The target is the molybdopterin synthase sulfur carrier subunit from Planctomycetes bacterium RBG_16_64_10. Its site poses a mixed chemical problem: a binder must cover exposed aromatic and methionine side chains while accommodating nearby arginines and the polar backbone of a C-terminal tail.

Target sequence: MPIVRLPRHLIHQIAAPSECRAAGVTVAEVLADLERQFPGVRDYVVDDRGVMRQYVNIFIGQQWVQDRIGLSDPVAETDEIMVMQALSGG

Starting binder, an 88-residue minibinder: DRLFELYLALLGTRDKKNFASVFKEFMFELSNYIEEYGGEYDEEFRKFYKAFEEIYSDFKNGKDIEETIRDFVEVYIRFMRFVEKLEQ

Structure prediction before any mutation:
């Protein structure tokens, strides 16, 4: 399973770990699995239409996510996924 | 601080794979910094973050590593000046 690194603010808000494993072969699937494990992760990443929030970004290995609407980017078992947001939480 | 350590590490790296890895780490730590300290200056911080994103993208699209470092240093110096003004 790919390794997912989560931003500091999300860890504190919903008691998610800084690093975890999640199942999936696309970003959408990985996000769905993260939500099952740690409810609240999805709202951080996508809006109520399911589209990635403007200031959220995701690395898949060393590449930015490309499909911000469908989150269809493929994810390999060996990929490191980094979730980040360049927006103040407050 | 962590951002400065990553800045120094980036300047000392010429291996493309390691350079990309350190650059990713810098952006990750910058995003955490902005979330924690951005506050009313979110828009200004976001512009810096976007500038670093563009530099990384150009590098991944084939831009020379020395040119990438020069662009990175320019934006980093402006960022540090901005942060210093906020602390006054």
């Amino acid at each position: 399973m790919p390794i997912v690194r989560l931003p500091r603010h999300l860890i504190h808000q919903i008691a998610a770990p800084s690093e975890c494993r999640a199942a999936g072969v696309t970003v959408a699937e990985v996000l769905a699995d993260l939500e099952r494990q740690f409810p609240g992760v999805r709202d951080y990443v996508v809006d109520d239409r399911g589209v990635m929030r403007q200031y959220v970004n995701i690395f898949i290995g060393q590449q930015w996510v490309q499909d911000r609407i469908g989150l269809s980017d493929p994810v390999a078992e060996t990929d490191e996924i980094m979730v980040m947001q360049a927006l103040s939480g407050g | 601080d962590r951002l400065f350590e990553l800045y120094l590490a980036l300047l000392g790296t010429r291996d493309k794979k390691n350079f990309a890895s350190v650059f990713k780490e810098f952006m990750f730590e910058l995003s955490n910094y902005i979330e924690e300290y951005g506050g009313e200056y979110d828009e200004e911080f976001r512009k810096f973050y976007k500038a670093f994103e563009e530099i990384y993208s150009d590098f991944k699209n084939g831009k020379d590593i020395e040119e990438t470092i020069r662009d990175f240093v320019e934006v980093y110096i402006r960022f540090m000046r901005f942060v210093e003004k906020l602390e006054q």

Binder helices 2 and 3 faced the site, and each round placed one mutation in the parent sequence, the best design up to then. All structures and outcomes here were computed, and none was measured in a laboratory. Mutated residues are the binder's, and the partners they touch are the target's.

## Round 1: Asn32→Gln

Asn32, in helix 2, lay against target Arg8 and hydrogen-bonded to its backbone. Glutamine ranked about the same and was not kept. The longer amide simply reproduced those contacts.

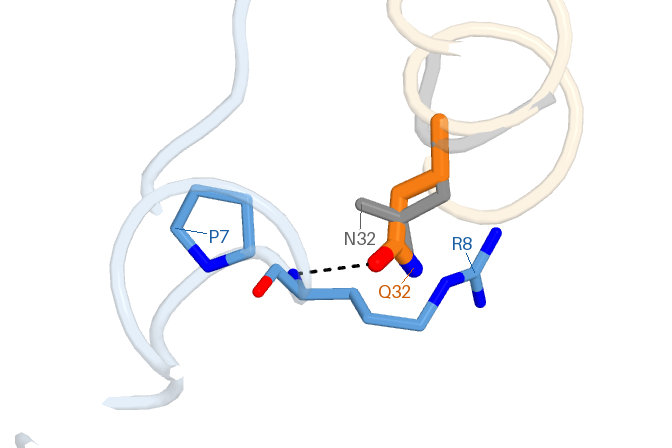
Asn32→Gln beside target Pro7 and Arg8, with the old side chain gray, the new one orange and target residues blue. In every panel, a dashed line is a polar contact in that particular model; a bond that most other predictions lack is treated as absent in the text.

## Round 2: Ser57→Asn

Ser57, in helix 3, only grazed target Trp64. The asparagine variant ranked higher and became the parent sequence. It gained a hydrogen bond to Trp64, probably because the amide reached farther than the serine hydroxyl.

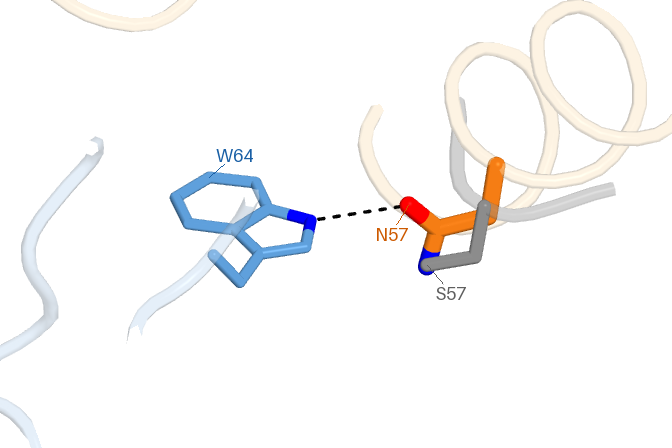
Ser57→Asn beside target Trp64.

## Round 3: Tyr33→Trp

Tyr33, in helix 2, brushed target Arg8. Tryptophan left the ranking essentially unchanged and was set aside. The larger ring found no lasting partner, suggesting a position outside the working interface.

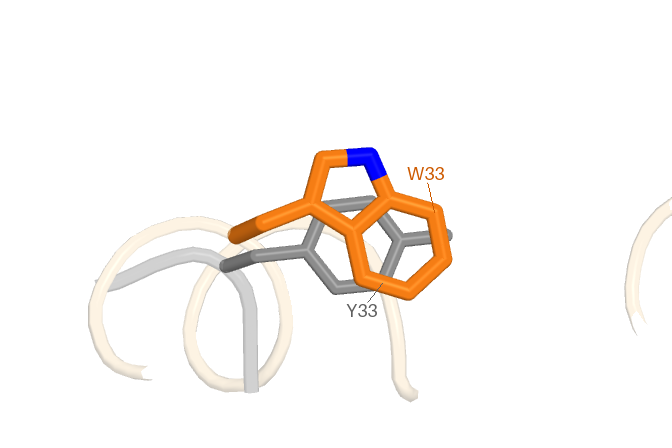
Tyr33→Trp, with no target residue near enough to draw.

## Round 4: Asp42→Phe

In this parent sequence, Asp42 of helix 3 made only glancing contact with target Leu87 and Ser88. Phenylalanine made no appreciable difference, so aspartate stayed. The ring rested on Leu87, a gain perhaps offset by contacts lost elsewhere with target Arg5 and Ala86.

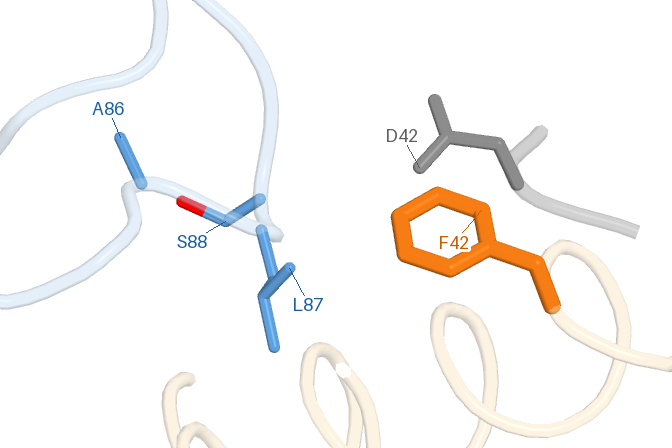
Asp42→Phe near target Ala86, Leu87 and Ser88.

## Round 5: Glu53→Lys

Glu53, in helix 3, leaned on target Trp64. The charge reversal ranked level with the parent sequence and was not adopted. Lysine kept that contact and hydrogen-bonded to target Asn57, so a long polar side chain may matter more here than its charge.

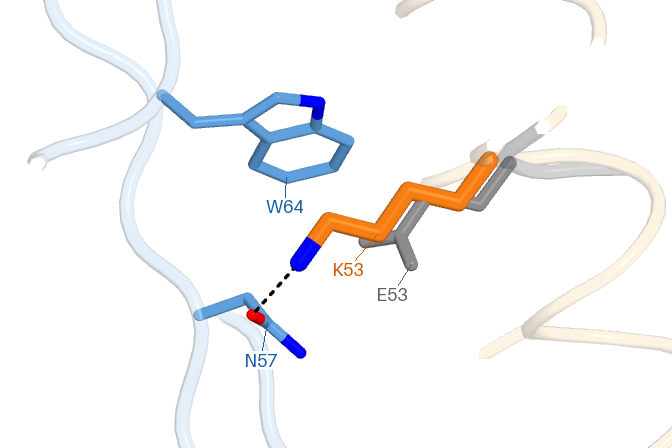
Glu53→Lys beside target Asn57 and Trp64.

## Round 6: Asn32→Gln

The mutation from round 1 returned, now alongside binder Asn57, with Asn32 still touching target Arg8 and bonding to its backbone. This time it was predicted to bind more tightly and was carried forward. Gln32 retained those contacts, reached Pro7 and added a hydrogen bond to the Arg8 side chain, while binder Glu35 gained bonds to target Gln85 and Gly89. The extra reach probably helped, although why it did so only in this background is unclear.

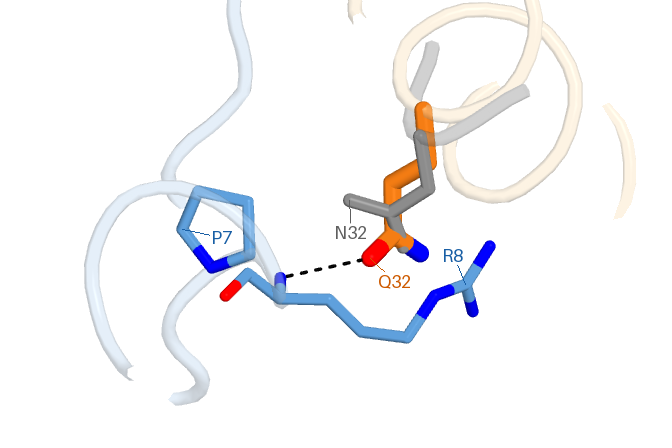
Asn32→Gln beside target Pro7 and Arg8.

## Round 7: Gln32→Tyr

Gln32 now lay against target Pro7 and Arg8 and hydrogen-bonded to the arginine. Tyrosine ranked far lower. It still covered both residues but traded the Arg8 bonds for one to the Leu6 backbone, and binder Glu29 lost its salt bridge to Arg8. The bulky ring probably disturbed the arrangement around that arginine.

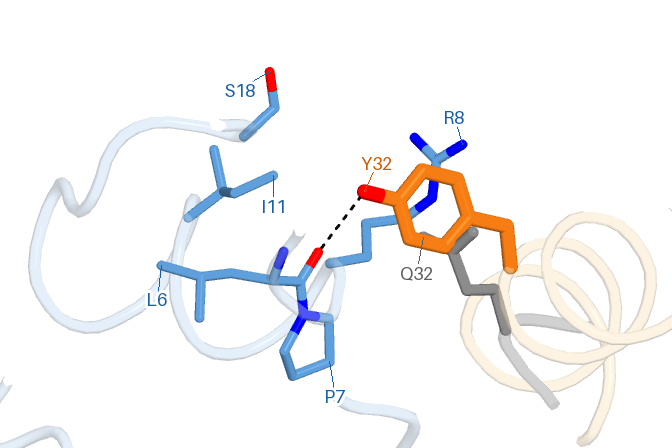
Gln32→Tyr among target Leu6, Pro7, Arg8, Ile11 and Ser18.

## Round 8: Lys24→Val

Lys24, in helix 2, ran across target Phe59, Gln62 and Met82, bonding to the Gly61 backbone and forming a salt bridge with Glu80. Valine ranked about equally, and lysine remained. Only the nonpolar contacts with Phe59 and Met82 survived, though binder Ala20 picked up Gln62 and may have compensated.

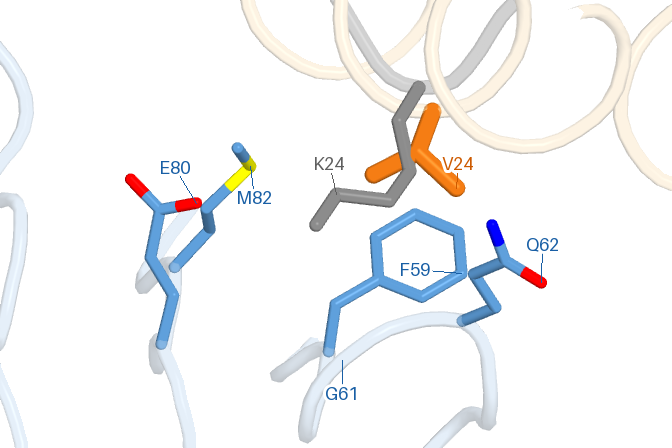
Lys24→Val among target Phe59, Gly61, Gln62, Glu80 and Met82.

## Round 9: Asp42→Glu

By now Asp42 touched target Leu87 and hydrogen-bonded to both the backbone and side chain of Ser88. Predicted binding was weaker with glutamate. It held no stable contact, and binder Ile34 and Glu35 also lost contacts with the target's tail. The extra methylene likely put the carboxylate out of register with Ser88.

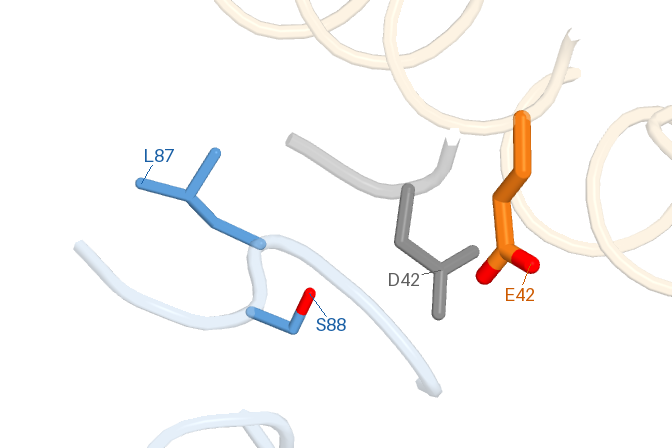
Asp42→Glu near target Leu87 and Ser88.

## Round 10: Tyr56→Gln

Tyr56, in helix 3, sat against target Phe59 and hydrogen-bonded to the Gln62 backbone. The ranking fell sharply with glutamine. The complex could no longer be placed reliably, which suggests that an amide could not replace the ring and its hydroxyl.

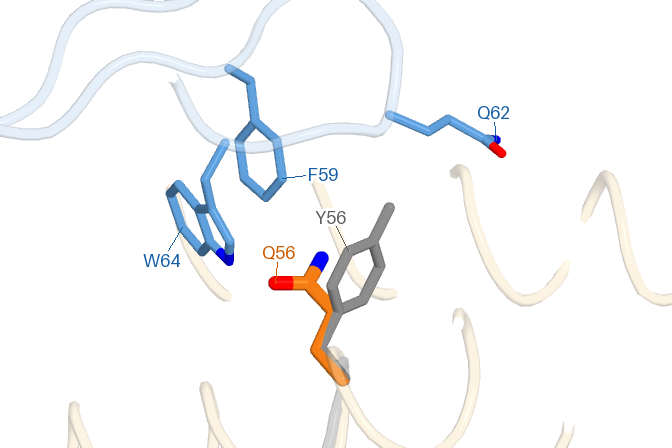
Tyr56→Gln, overlaid on the earlier design's pose, near target Phe59, Gln62 and Trp64.

## Round 11: Tyr49→Phe

Tyr49, in helix 3, rested on target Ala86. Removing its hydroxyl gave a higher rank and a new parent sequence. Phe49 touched both Met84 and Ala86, and binder Met27 regained contact with target Phe59. A plain hydrocarbon ring probably suited this nonpolar patch better.

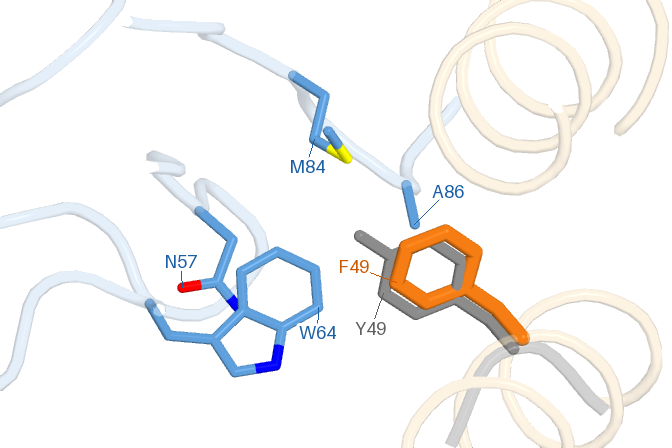
Tyr49→Phe among target Asn57, Trp64, Met84 and Ala86.

## Round 12: Arg46→Leu

Arg46, in helix 3, stretched along target Tyr55 and Ala86. The leucine variant was predicted to bind much more weakly. It kept only Tyr55, and binder Asp42 sat less snugly on target Ser88. Leucine may have been too short to span the site, though the lost charge could also have mattered.

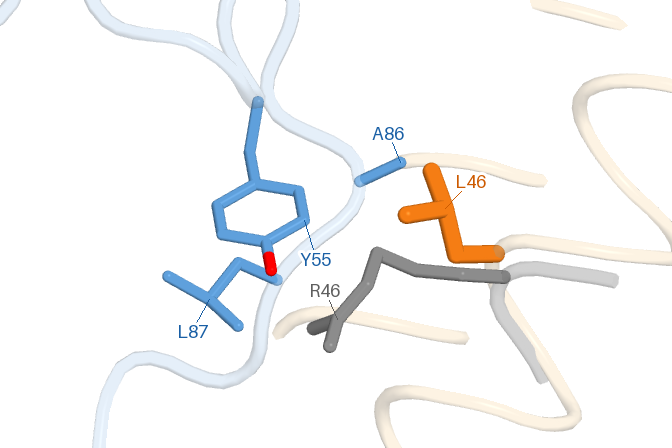
Arg46→Leu near target Tyr55, Ala86 and Leu87.

## Round 13: Glu35→Tyr

Glu35, in helix 2, touched target His9 and hydrogen-bonded to Tyr44 and Gln85. Tyrosine ranked lower. It contacted His9, Ser88 and Gly89 and bonded to Gln13, but these apparently did not make up for the carboxylate's original bonds.

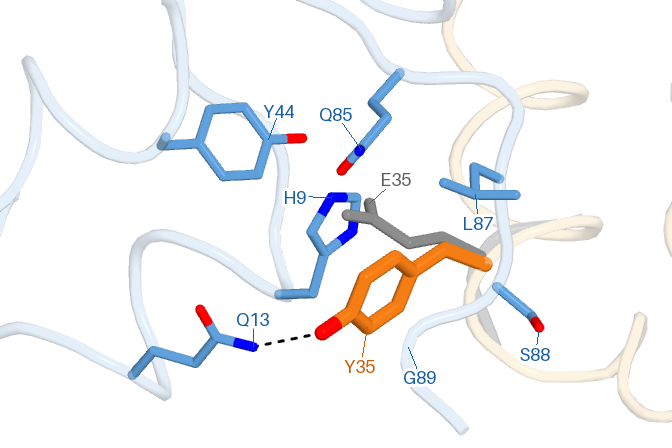
Glu35→Tyr among target His9, Gln13, Tyr44, Gln85, Leu87, Ser88 and Gly89.

## Round 14: Lys24→Val

This mutation recurred in the parent sequence carrying Phe49, where Lys24 still bonded to target Gly61 and Glu80 and lay over Phe59 and Met82. Now it ranked far lower. Valine again kept only Phe59 and Met82, this time without a compensating gain. The lysine's polar contacts may have counted for more here, but the contacts do not fully explain the contrast with round 8.

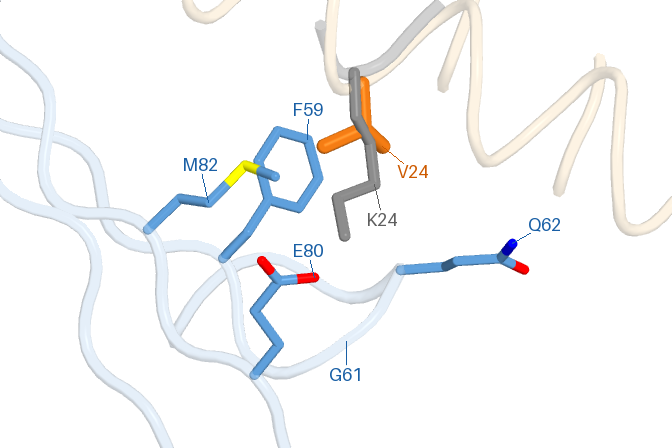
Lys24→Val among target Phe59, Gly61, Gln62, Glu80 and Met82.

## Round 15: Asp42→Phe

Unlike in round 4, the aspartate being replaced was hydrogen-bonded to target Ser88. Predicted binding dropped steeply. The ring touched only Ala86, and binder Ser31 and Phe49 lost target Met84. Replacing Asp42 seems to have become costly once it was engaged with the tail.

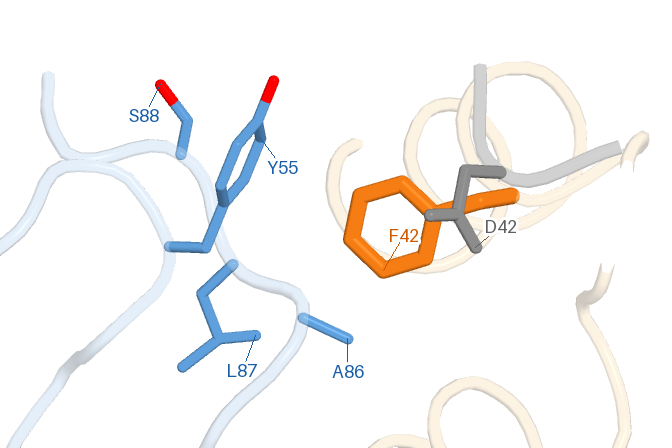
Asp42→Phe near target Tyr55, Ala86, Leu87 and Ser88.

## Round 16: Tyr56→Glu

Tyr56 still joined target Phe59 and the Gln62 backbone. Glutamate ranked far below the parent sequence. As with glutamine, no trustworthy binding geometry emerged, pointing to the loss of tyrosine more than to the added charge.

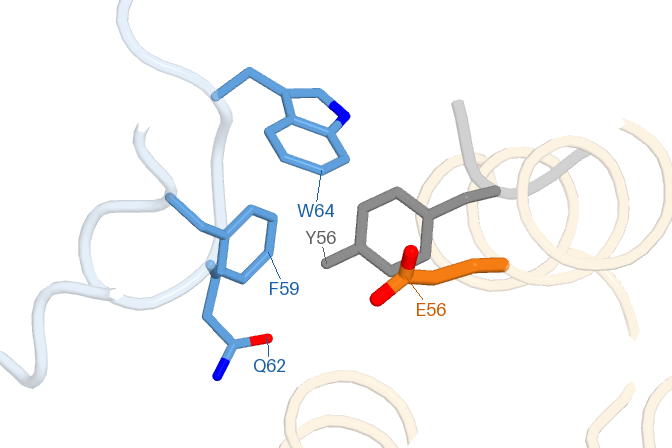
Tyr56→Glu near target Phe59, Gln62 and Trp64.

## Round 17: Glu25→Asn

Glu25, in helix 2, formed a salt bridge with target Arg5 but also sat near the like-charged Glu80. With asparagine, the binder was predicted to bind far more weakly. A neutral hydrogen bond to Arg5 remained, and several contacts with the target's tail disappeared. The salt bridge was probably worth more than the repulsion cost.

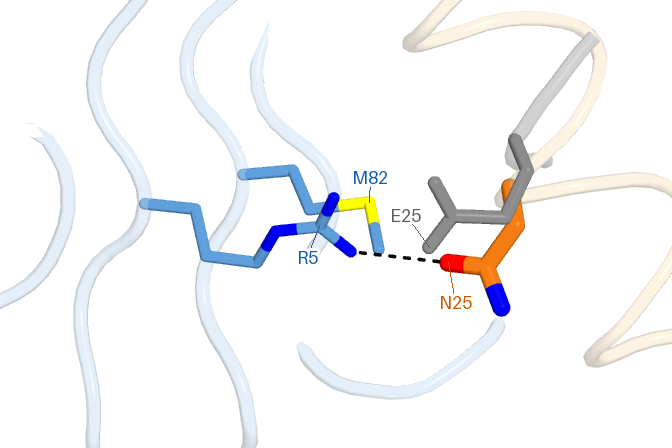
Glu25→Asn near target Arg5 and Met82.

## Round 18: Gln32→Glu

Gln32 lay on target Pro7 and Arg8 and bonded to the Arg8 backbone. Glutamate ranked much lower. It kept those contacts and even added a salt bridge to Arg8, so the local contacts do not explain the result. Binder Glu35 lost its bonds to target Tyr44 and Gln85, perhaps because another carboxylate crowded an already acidic helix face.

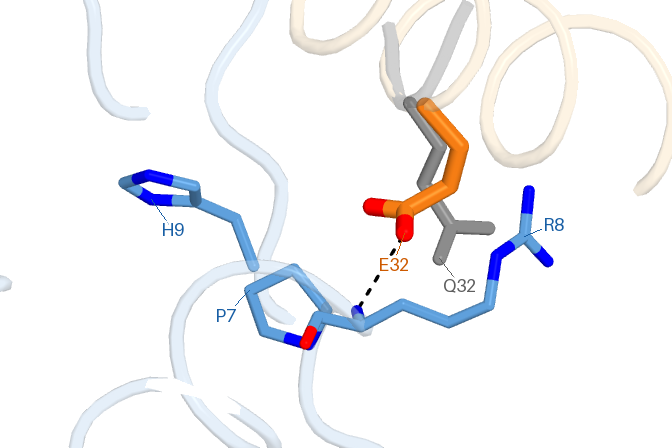
Gln32→Glu beside target Pro7, Arg8 and His9.

## Round 19: Gly39→Lys

Gly39, in the loop between helices 2 and 3, hydrogen-bonded through its backbone to target Ser88. Lysine lowered the ranking. It merely skimmed Ser88 and Gly90, and binder Glu35 again lost its hydrogen bonds. The turn may need glycine's flexibility or small size to meet the tail.

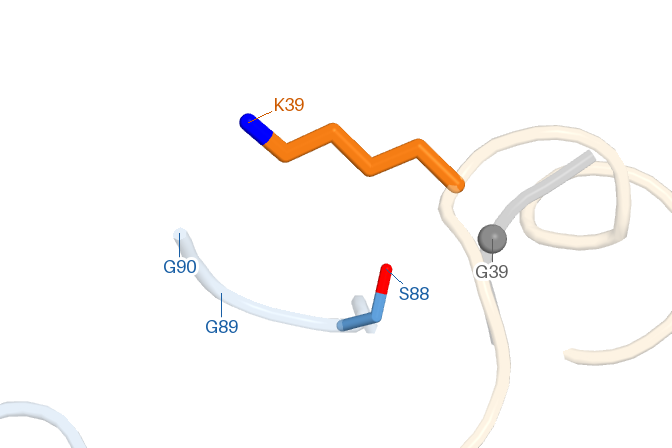
Gly39→Lys near target Ser88, Gly89 and Gly90.

## The resulting design

The best design came from round 11 and carried Asn32→Gln, Tyr49→Phe and Ser57→Asn. It ranked far higher than the start, with a confidently predicted interface.

Final sequence: DRLFELYLALLGTRDKKNFASVFKEFMFELSQYIEEYGGEYDEEFRKFFKAFEEIYNDFKNGKDIEETIRDFVEVYIRFMRFVEKLEQ

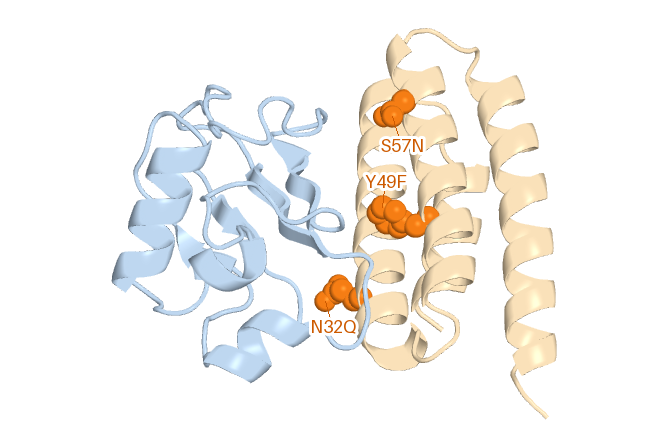
The whole final complex, with the target pale blue, the binder pale orange and side chains that differ from the start as orange spheres.

## What this target wants

The predictions favor aromatic cover over the target's nonpolar face: binder Tyr56 against Phe59, and Phe49 against Met84 and Ala86. Binder Met27 and Phe28 also lay on this face but were never varied.

Around it, they favor polar side chains of the right length. Binder position 32 did best with neutral glutamine at target Pro7 and Arg8, and position 57 with asparagine at Trp64. Binder Glu25 paired with target Arg5, and Lys24 with Glu80, though the lysine's value depended on the background. Toward the target's tail, the preferred set was binder Glu35 at Tyr44 and Gln85, Gly39 and short Asp42 at Ser88, and long Arg46 along Tyr55 and Ala86. Binder positions 33 and 53 tolerated the replacements tried.

The predictions disfavor glutamine or glutamate at binder position 56, tyrosine or glutamate at 32, and larger side chains at 35, 39 and an engaged 42. An added salt bridge did not guarantee a gain, and a mutation that was neutral in one parent sequence could help or harm in another.